Mutations in a nanobody against a Chitinophaga DUF7674 family protein

The target is a DUF7674 family protein from Chitinophaga: MIPDERIPELIRQQLPAFTAACGHSVSKVIHAFMEYTSALVKKGQLQEAGRCFRVAGVLYRNGSGLLKNAIENVYIYGISPLVDTHKQSLQGLLPLPLQQVRIQYHQI

The starting nanobody, numbered sequentially along its chain, is: QVQLQESGGGLVQAGGSLRLSCAASGSIPDLYVLTWYRQAPGKQREWVATMLFSGGTFYASSVEGRFTLSRDNAKNTVYLQMNSLKPEDTAVYYCNLGDEYGEYWGQGTQVTVSS

Computed backbone of the complex, before any changes:
């Protein structure tokens, strides 16, 4: 299980340009990660955005209950409009467990 | 799929050392988290230590300074070096490998520390 205080380190090891201050809540770190991912999509950097989705998947599957909830309610909630707008290029980049969160939460 | 096999457990006197191994085989993912847990009889499974795919390591406060993770990528094996062992370290130790889809568990290895 990923300790909550190490989430920024895990993200930065795959995404060196990501920055979040130590000591922030899990929700604030995940919100910053969602905004980082959204900026990549808006810039057309879809290969890097796909890498963000894989990292979000690892956090979701291997994190605390608090982290799982933040991935569902902050990250997936925040990026879903962009995924819907760019379905052809983005939908296949989400790991299946995260795509299932979108479907269960937003498409019923 | 991924198979995990722990080894290196045994009986040791307090103050002694053991090195556990978690050997992975099969279709090993390129992005993963490897975690050691332990479970003493009648207790819940307890987090011990975690290695990120990048090599970063984290330890539970009860073992920090005594236990060390390392990795041999050629053998697909992560090691847990356990020094200054105490009777309260007695447990079955499990390794776990998690990726963005799910997790895989080993069968466990018994560590017994006598006083």
């Amino acid at each position: 299980m990923i300790p909550d205080e190490r989430i920024p380190e895990l993200i930065r090891q795959q995404l060196p340009a990501f920055t979040a201050a130590c000591g922030h809540s899990v929700s604030k770190v995940i919100h910053a990660f969602m905004e980082y991912t959204s900026a990549l999509v808006k810039k057309g950097q879809l290969q890097e955005a796909g890498r963000c989705f894989r990292v979000a998947g690892v956090l979701y599957r291997n994190g605390s209950g608090l982290l799982k909830n933040a991935i569902e309610n902050v990250y997936i909630y925040g990026i879903s409009p962009l995924v819907d707008t760019h379905k052809q290029s983005l939908q296949g980049l989400l790991p299946l467990p995260l795509q299932q969160v979108r479907i269960q939460y937003h498409q019923i | 799929q991924v198979q995990l096999q722990e080894s290196g457990g045994g009986l040791v006197q307090a103050g002694g050392s053991l090195r556990l191994s978690c050997a992975a085989s099969g279709s090993i993912p390129d992005l993963y988290v490897l975690t050691w847990y332990r479970q003493a009889p009648g207790k819940q499974r307890e987090w011990v230590a975690t290695m990120l795919f990048s090599g970063g390591t984290f330890y539970a406060s009860s073992v920090e300074g005594r236990f060390t993770l390392s990795r041999d990528n050629a053998k697909n094996t992560v090691y847990l070096q356990m020094n200054s062992l105490k009777p309260e370290d007695t447990a079955v130790y499990y390794c776990n490998l998690g990726d963005e889809y799910g997790e895989y568990w080993g069968q466990g290895t018994q560590v017994t520390v006598s006083s």

All structures here are computed models, and all binding outcomes are predictions drawn from them, not measurements.

Round 1. The predicted affinity of the F58D variant comes out ahead of the starting design. In the binder's CDR2, F58 lies against target R6 and E9, whereas D58 forms a salt bridge with R6 and contacts P3. Pairing a carboxylate with this arginine plausibly helps here, although binder L52 also gains packing on target I2 and P3. The variant becomes the parent, the running best on which the next mutations are made.

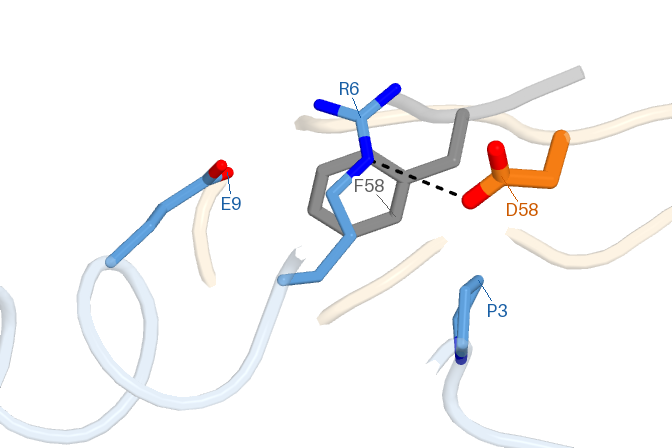
F58D beside target P3, R6 and E9, with the old side chain gray, the new one orange and target residues blue. Here and below, any dashes link polar atoms that lie close in one sampled model; a bond that most other predictions lack is treated as absent in the text.

Round 2. The binder is changed by T57E/D58F/E100S, and a large impairment of binding is predicted. In the parent, T57 has a backbone hydrogen bond to target R6, D58 pairs with that arginine, and CDR3 residue E100 forms a salt bridge with target R54 while touching G57, V58 and P95. The variant cannot be placed reliably. Removing two salt bridges is a possible cause, but the mutations cannot be separated. The parent stays.

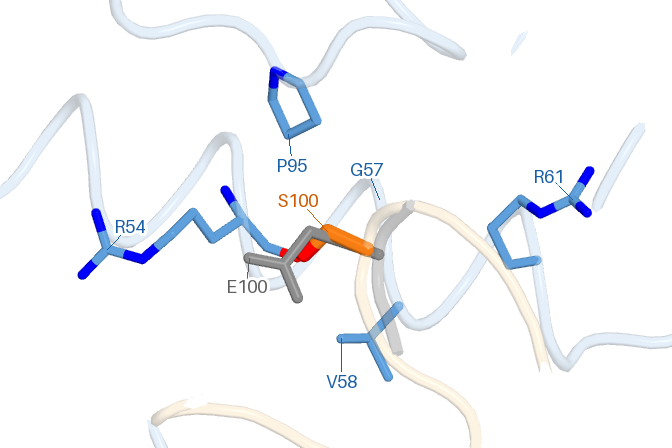
E100S with target R54, G57, V58, R61 and P95.

Round 3. With L31I/F53S, the binder is predicted to hold the target more tightly. In CDR1, L31 touches target Q14 and R54; I31 keeps Q14 and reaches the hydrophobic L10, V55 and V58. In CDR2, F53 gives up packing on L10, Q14 and V58, and S53 hydrogen-bonds to Q13. The pair may work together, with isoleucine covering surface that the ring vacates. Both are carried forward, even though the D58 salt bridge disappears.

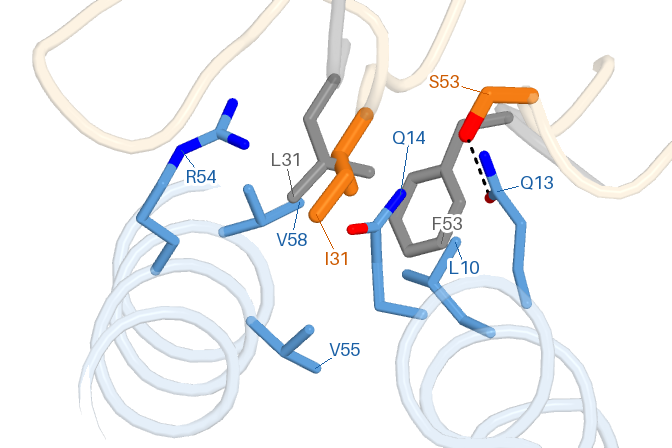
L31I/F53S with target L10, Q13, Q14, R54, V55 and V58.

Round 4. The computed binding call for G55T/D99Q is a large loss. Binder G55 only grazes target E9, and T55 adds a hydrogen bond to Q13. In CDR3, however, the backbone bond from D99 to target N62 gives way to faint contacts by Q99, and binder V33 loses M1 and N62. Poorer seating around N62 or loss of a flexible glycine could be responsible. Neither mutation is kept.

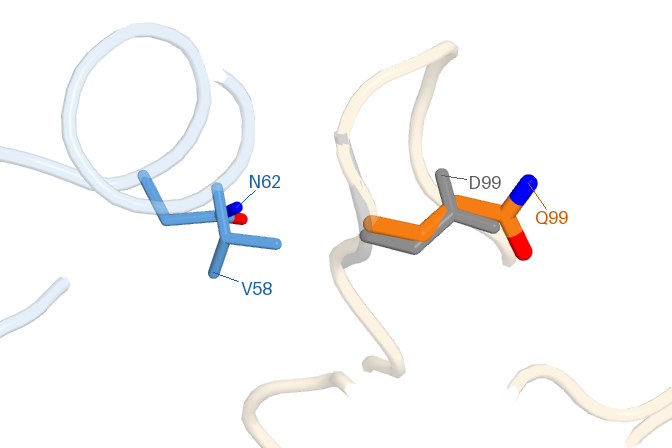
D99Q with target V58 and N62.

Round 5. The predicted consequence of G56W/G102E is greatly weakened binding. Binder G56 hydrogen-bonds through its backbone to target E9; W56 instead rests on E9 and Q13, and binder S53 loses its bond to Q13. Position 102 only brushes target R61 either way. A bulky ring may disturb CDR2's polar contacts with this helix, though it is not tested alone. The parent is retained.

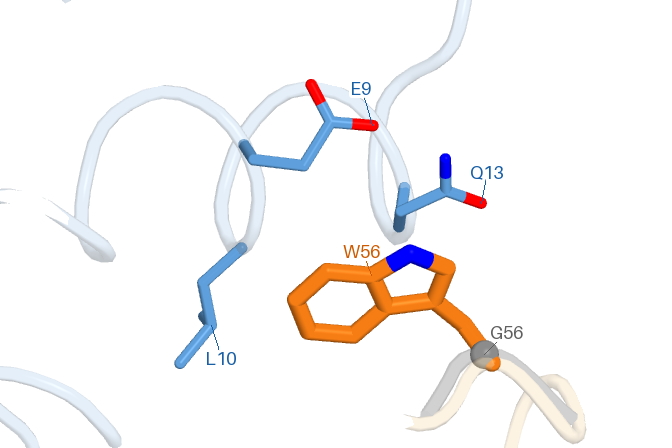
G56W with target E9, L10 and Q13, the old binder superimposed on the new pose.

Round 6. The modelled outcome of S53G/D99N/E100D is a large loss of binding. G53 lacks the hydroxyl that bonds to target Q13, and N99 loses the backbone bond to N62. D100 still touches R54, G57 and P95 but forms no salt bridge, perhaps because aspartate is one methylene shorter than glutamate. Each mutation removes a polar interaction, so none can be singled out, and all are dropped.

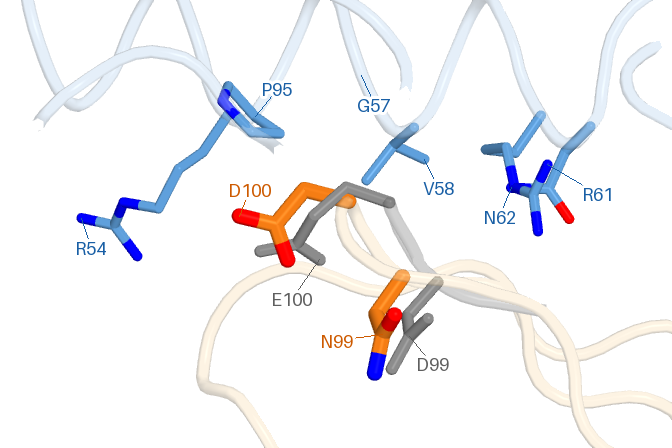
E100D/D99N with target R54, G57, V58, R61, N62 and P95.

Round 7. The predicted affinity of L52F/S53N/G102T comes out far behind the parent's. Binder L52 contacts target I2, P3 and R6, while F52 exchanges P3 for L10. N53 bonds to Q14 where S53 bonds to Q13, and position 102 stays peripheral. Larger side chains may fit this part of CDR2 less well, but the contacts do not explain so large a drop. The parent stands.

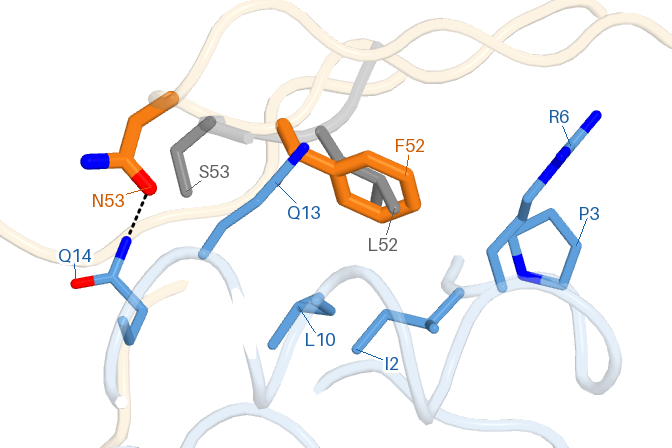
L52F/S53N with target I2, P3, R6, L10, Q13 and Q14.

Round 8. The binder is changed by P29W/D30Q/G56Y, and the expected result is severely impaired binding. Neither P29 nor W29 makes lasting contact. Neutral Q30 loses the salt bridge from D30 to target R54, and Y56 trades the backbone bond to E9 for packing on P3 and R6. Binder T35 and T50 also lose their bonds to the backbone of target M1. These polar losses probably outweigh the new packing, and the variant is discarded.

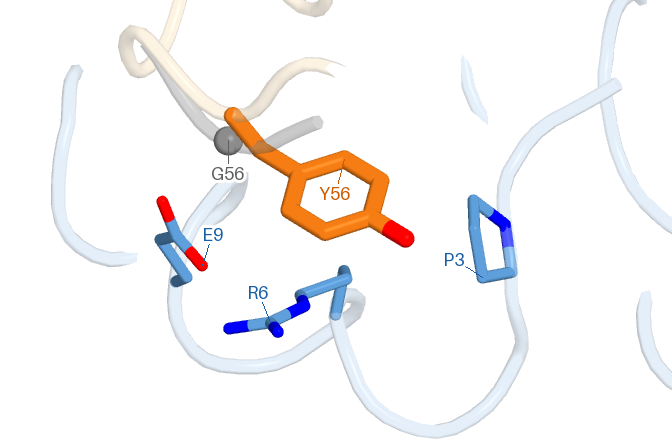
G56Y with target P3, R6 and E9.

Round 9. With G55W alone, the binder is predicted to hold the target far more loosely. Glycine scarcely meets target E9, whereas tryptophan covers E9, L10 and Q13. Meanwhile binder D30 loses its backbone bond to Q13, I31 loses V55 and V33 loses M1. Added contact evidently need not help. Together with round 4, this suggests that the loop needs glycine's small size or backbone freedom, and G55 stays.

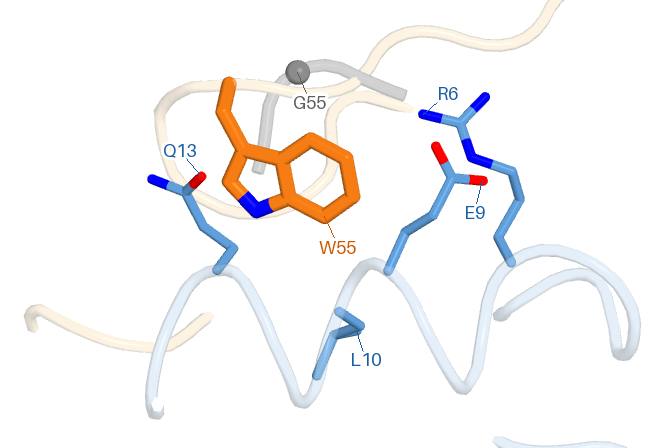
G55W with target R6, E9, L10 and Q13.

Round 10. The predicted binding call for D58L/G98L is essentially no change. Binder D58 touches target P3 but sits near the like-charged E5; L58 lies against E9 and L10. In CDR3, G98 hardly reaches N62, while L98 packs against V58 and N62. The binder shifts on the target, and I31 loses Q14 and V58, so gains and losses may cancel. The parent is unchanged.

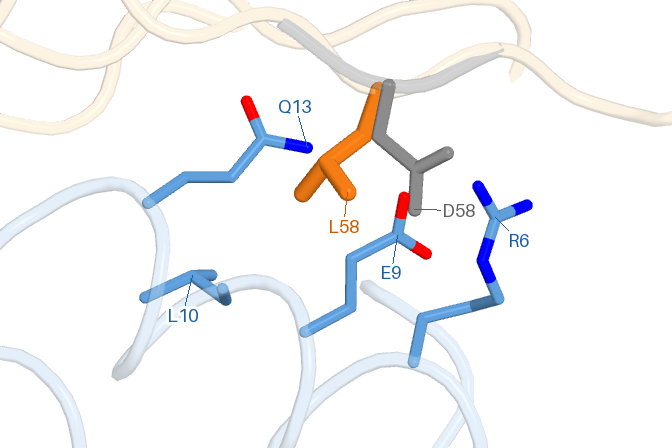
D58L with target R6, E9, L10 and Q13, the old binder superimposed on the new pose.

Round 11. The computed consequence of T50S/D99S/Y101D is weakened binding. S50 retains the hydrogen bond to the backbone of target M1 and adds contact with P3, and S99 retains the backbone bond to N62. D101 gives up the tyrosine's packing on target P95, and binder E100 loses G57 and P95. Aromatic rings pack well against proline, so uncovering P95 is a likely, though unisolated, cause. The mutations are not adopted.

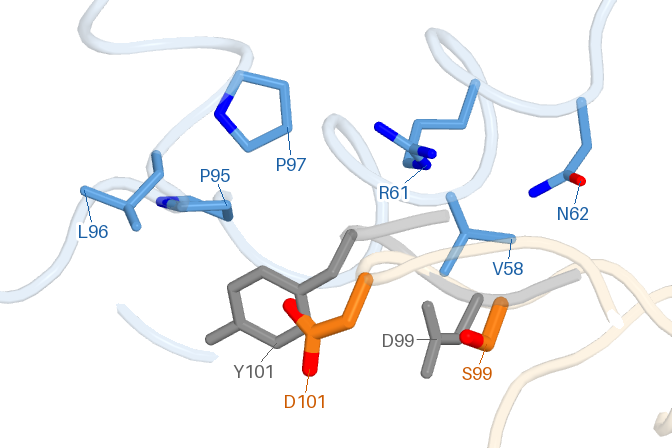
D99S/Y101D with target V58, R61, N62, P95, L96 and P97.

Round 12. The predicted outcome of S54G/D58E is no real change in binding. Binder S54 bonds to target E9 and packs along E9, L10 and Q13; G54 keeps only the backbone bond to Q13. The longer E58 reaches R6 for a salt bridge but remains near the acidic E5. The new ion pair may offset the lost serine contacts. The parent remains.

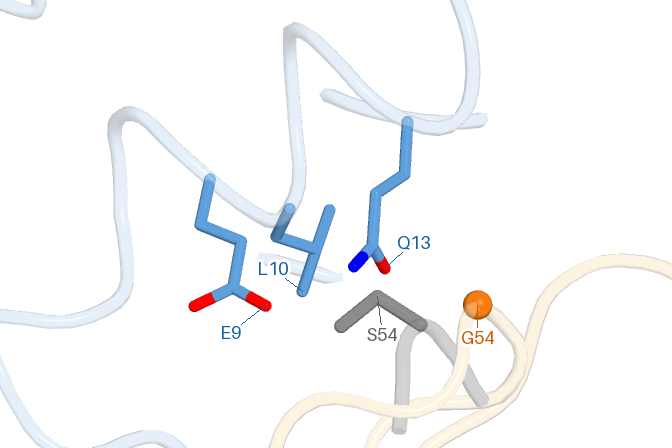
S54G with target E9, L10 and Q13.

Round 13. The predicted affinity of G56S/D58F/G102D comes out ahead of the parent's. S56 hydrogen-bonds to both target E9 and Q13, where glycine bonds only to E9. F58 packs across P3, R6 and E9 and removes a negative charge near E5. D102, like glycine, only skims R61. Binder G98 also gains a backbone bond to target N62. The CDR2 changes seem the likeliest contributors, though neither is isolated. All three are carried forward, returning position 58 to its starting residue.

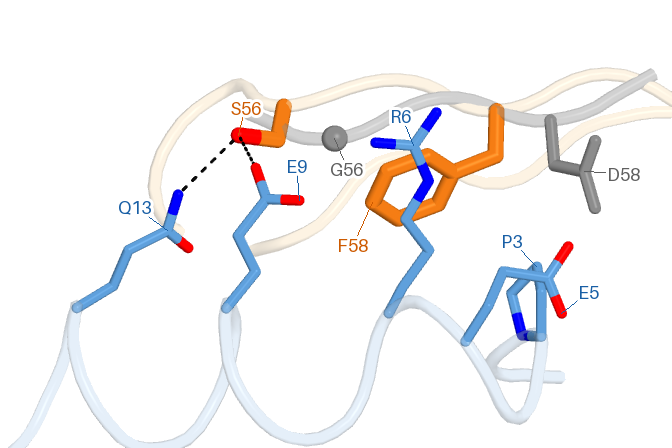
D58F/G56S with target P3, E5, R6, E9 and Q13.

Round 14. The binder is changed by I31L/T35K, and impaired binding is predicted. L31 keeps the isoleucine's contacts with target Q14, R54 and V58 and adds V55. K35 touches M1 and bonds to N62, but loses the threonine's bond to the M1 backbone. A long, charged side chain may be awkward beside the target's N-terminus, although the leucine could also contribute. The parent is kept.

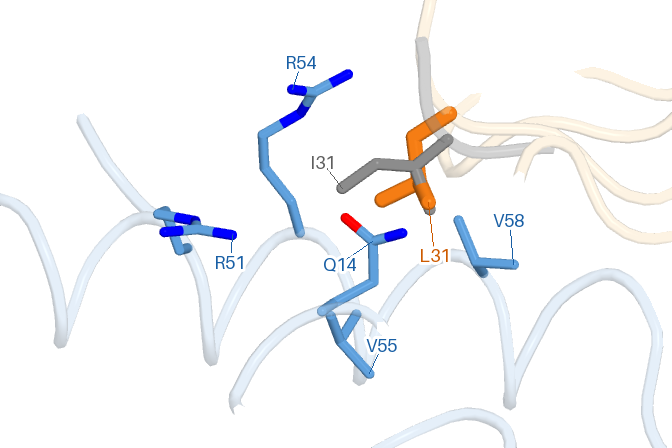
I31L with target Q14, R51, R54, V55 and V58.

Round 15. With I31L/V33R, binding is expected to be far looser. In the parent, I31 contacts target Q14, R54 and V58, and V33 in CDR1 sits against I2 and N62. The variant has no dependable pose. Since leucine at 31 is compatible with a modelled complex in round 14, suspicion falls on the large, charged arginine. Both mutations are rejected.

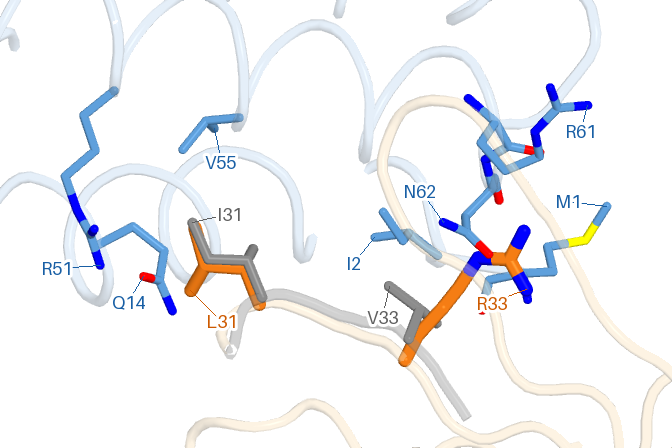
V33R/I31L superimposed on the parent's pose, with target M1, I2, Q14, R51, V55, R61 and N62.

Round 16. The computed binding call for V33H is a large loss. This mutation alone replaces the valine against target I2 and N62, and leaves the binder without a convincing placement. The site probably cannot accommodate a larger, polar ring, so V33 stays.

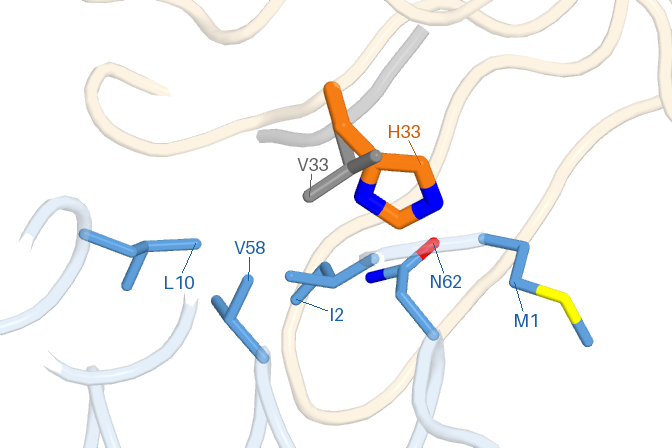
V33H superimposed on the parent's pose, with target M1, I2, L10, V58 and N62.

Round 17. The predicted consequence of V33I/S54A/S56L is much weaker binding. I33 keeps target I2 and exchanges N62 for L10 and V58. A54 and L56 still touch the helix, but without hydroxyls they lose the serines' hydrogen bonds to Q13 and, for position 56, E9. Binder T50 also loses its bond to M1. Lost polar pairing, extra bulk at 33, or both may explain the result. The parent is retained.

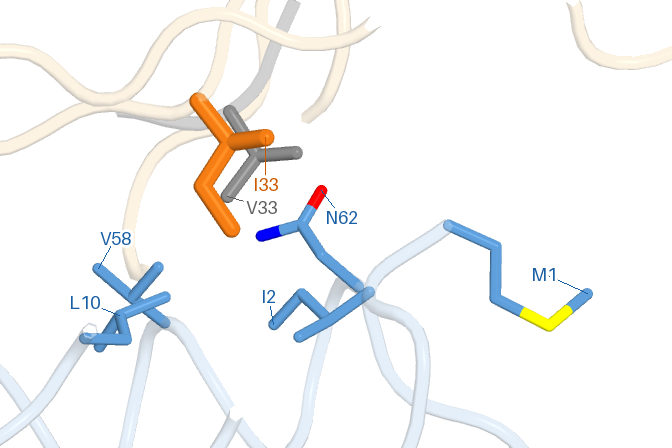
V33I with target M1, I2, L10, V58 and N62.

Round 18. The modelled outcome of V33I/G98W is a large loss of binding. Binder V33 and G98 both meet target N62 in the parent, through packing and a backbone bond respectively. Enlarging both yields no trustworthy pose, plausibly through crowding, although leucine at 98 is tolerated alongside D58L in round 10. Neither mutation is kept.

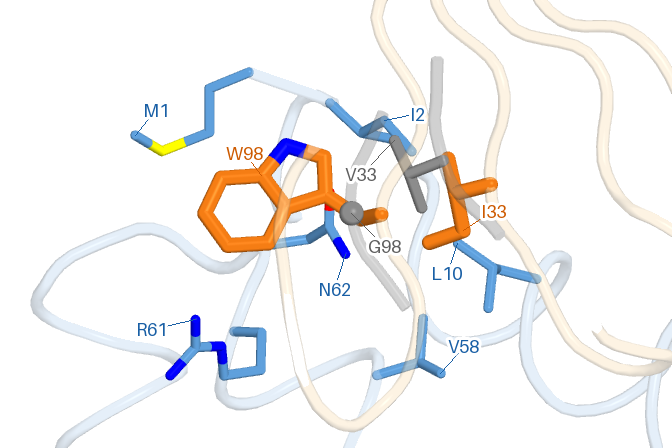
V33I/G98W with target M1, I2, L10, V58, R61 and N62.

The best design is that of round 13, which differs from the start by L31I/F53S/G56S/G102D and is predicted to bind far better, with a confidently modelled interface.

Its sequence is: QVQLQESGGGLVQAGGSLRLSCAASGSIPDIYVLTWYRQAPGKQREWVATMLSSGSTFYASSVEGRFTLSRDNAKNTVYLQMNSLKPEDTAVYYCNLGDEYDEYWGQGTQVTVSS

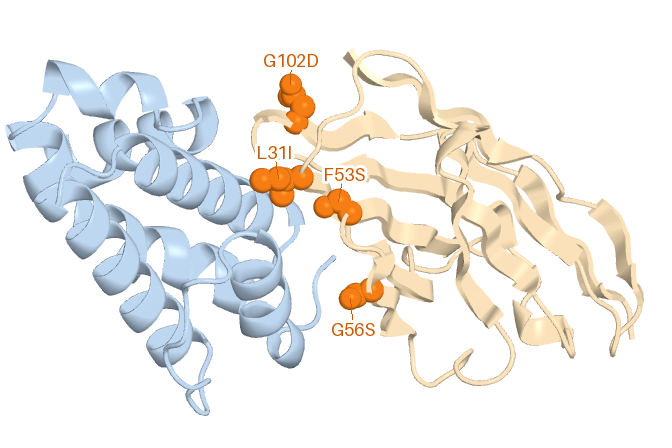
The final complex, with the target pale blue, the binder pale orange and side chains that differ from the start as orange spheres.

The predictions favor a binder that combines modest hydrophobic packing with well-placed polar groups. Acidic D30 and E100 both pair with target R54, and D30 also with R51. Aliphatic I31 covers target V58 and Q14, a compact V33 fits against I2 and N62, and L52 touches L10. The hydroxyls of T35 and T50 hold the backbone of target M1, while framework W47 packs on M1 and P3. In CDR3, G98 and Y101 make backbone bonds to target N62 and R61, and the tyrosine ring covers P95.

Along the helix bearing target E9 and Q13, the models prefer small binder residues, with serines at 53, 54 and 56 and glycine at 55. Position 58 is more permissive, accepting an acid or a hydrophobic side chain depending on its neighbors. The clearest changes to avoid, each tested alone, are histidine at 33 and tryptophan at 55. Combined mutations also argue against other enlargements at 33, bulky residues at 56, replacing D99 or Y101, and removing or shortening the acids that face R54.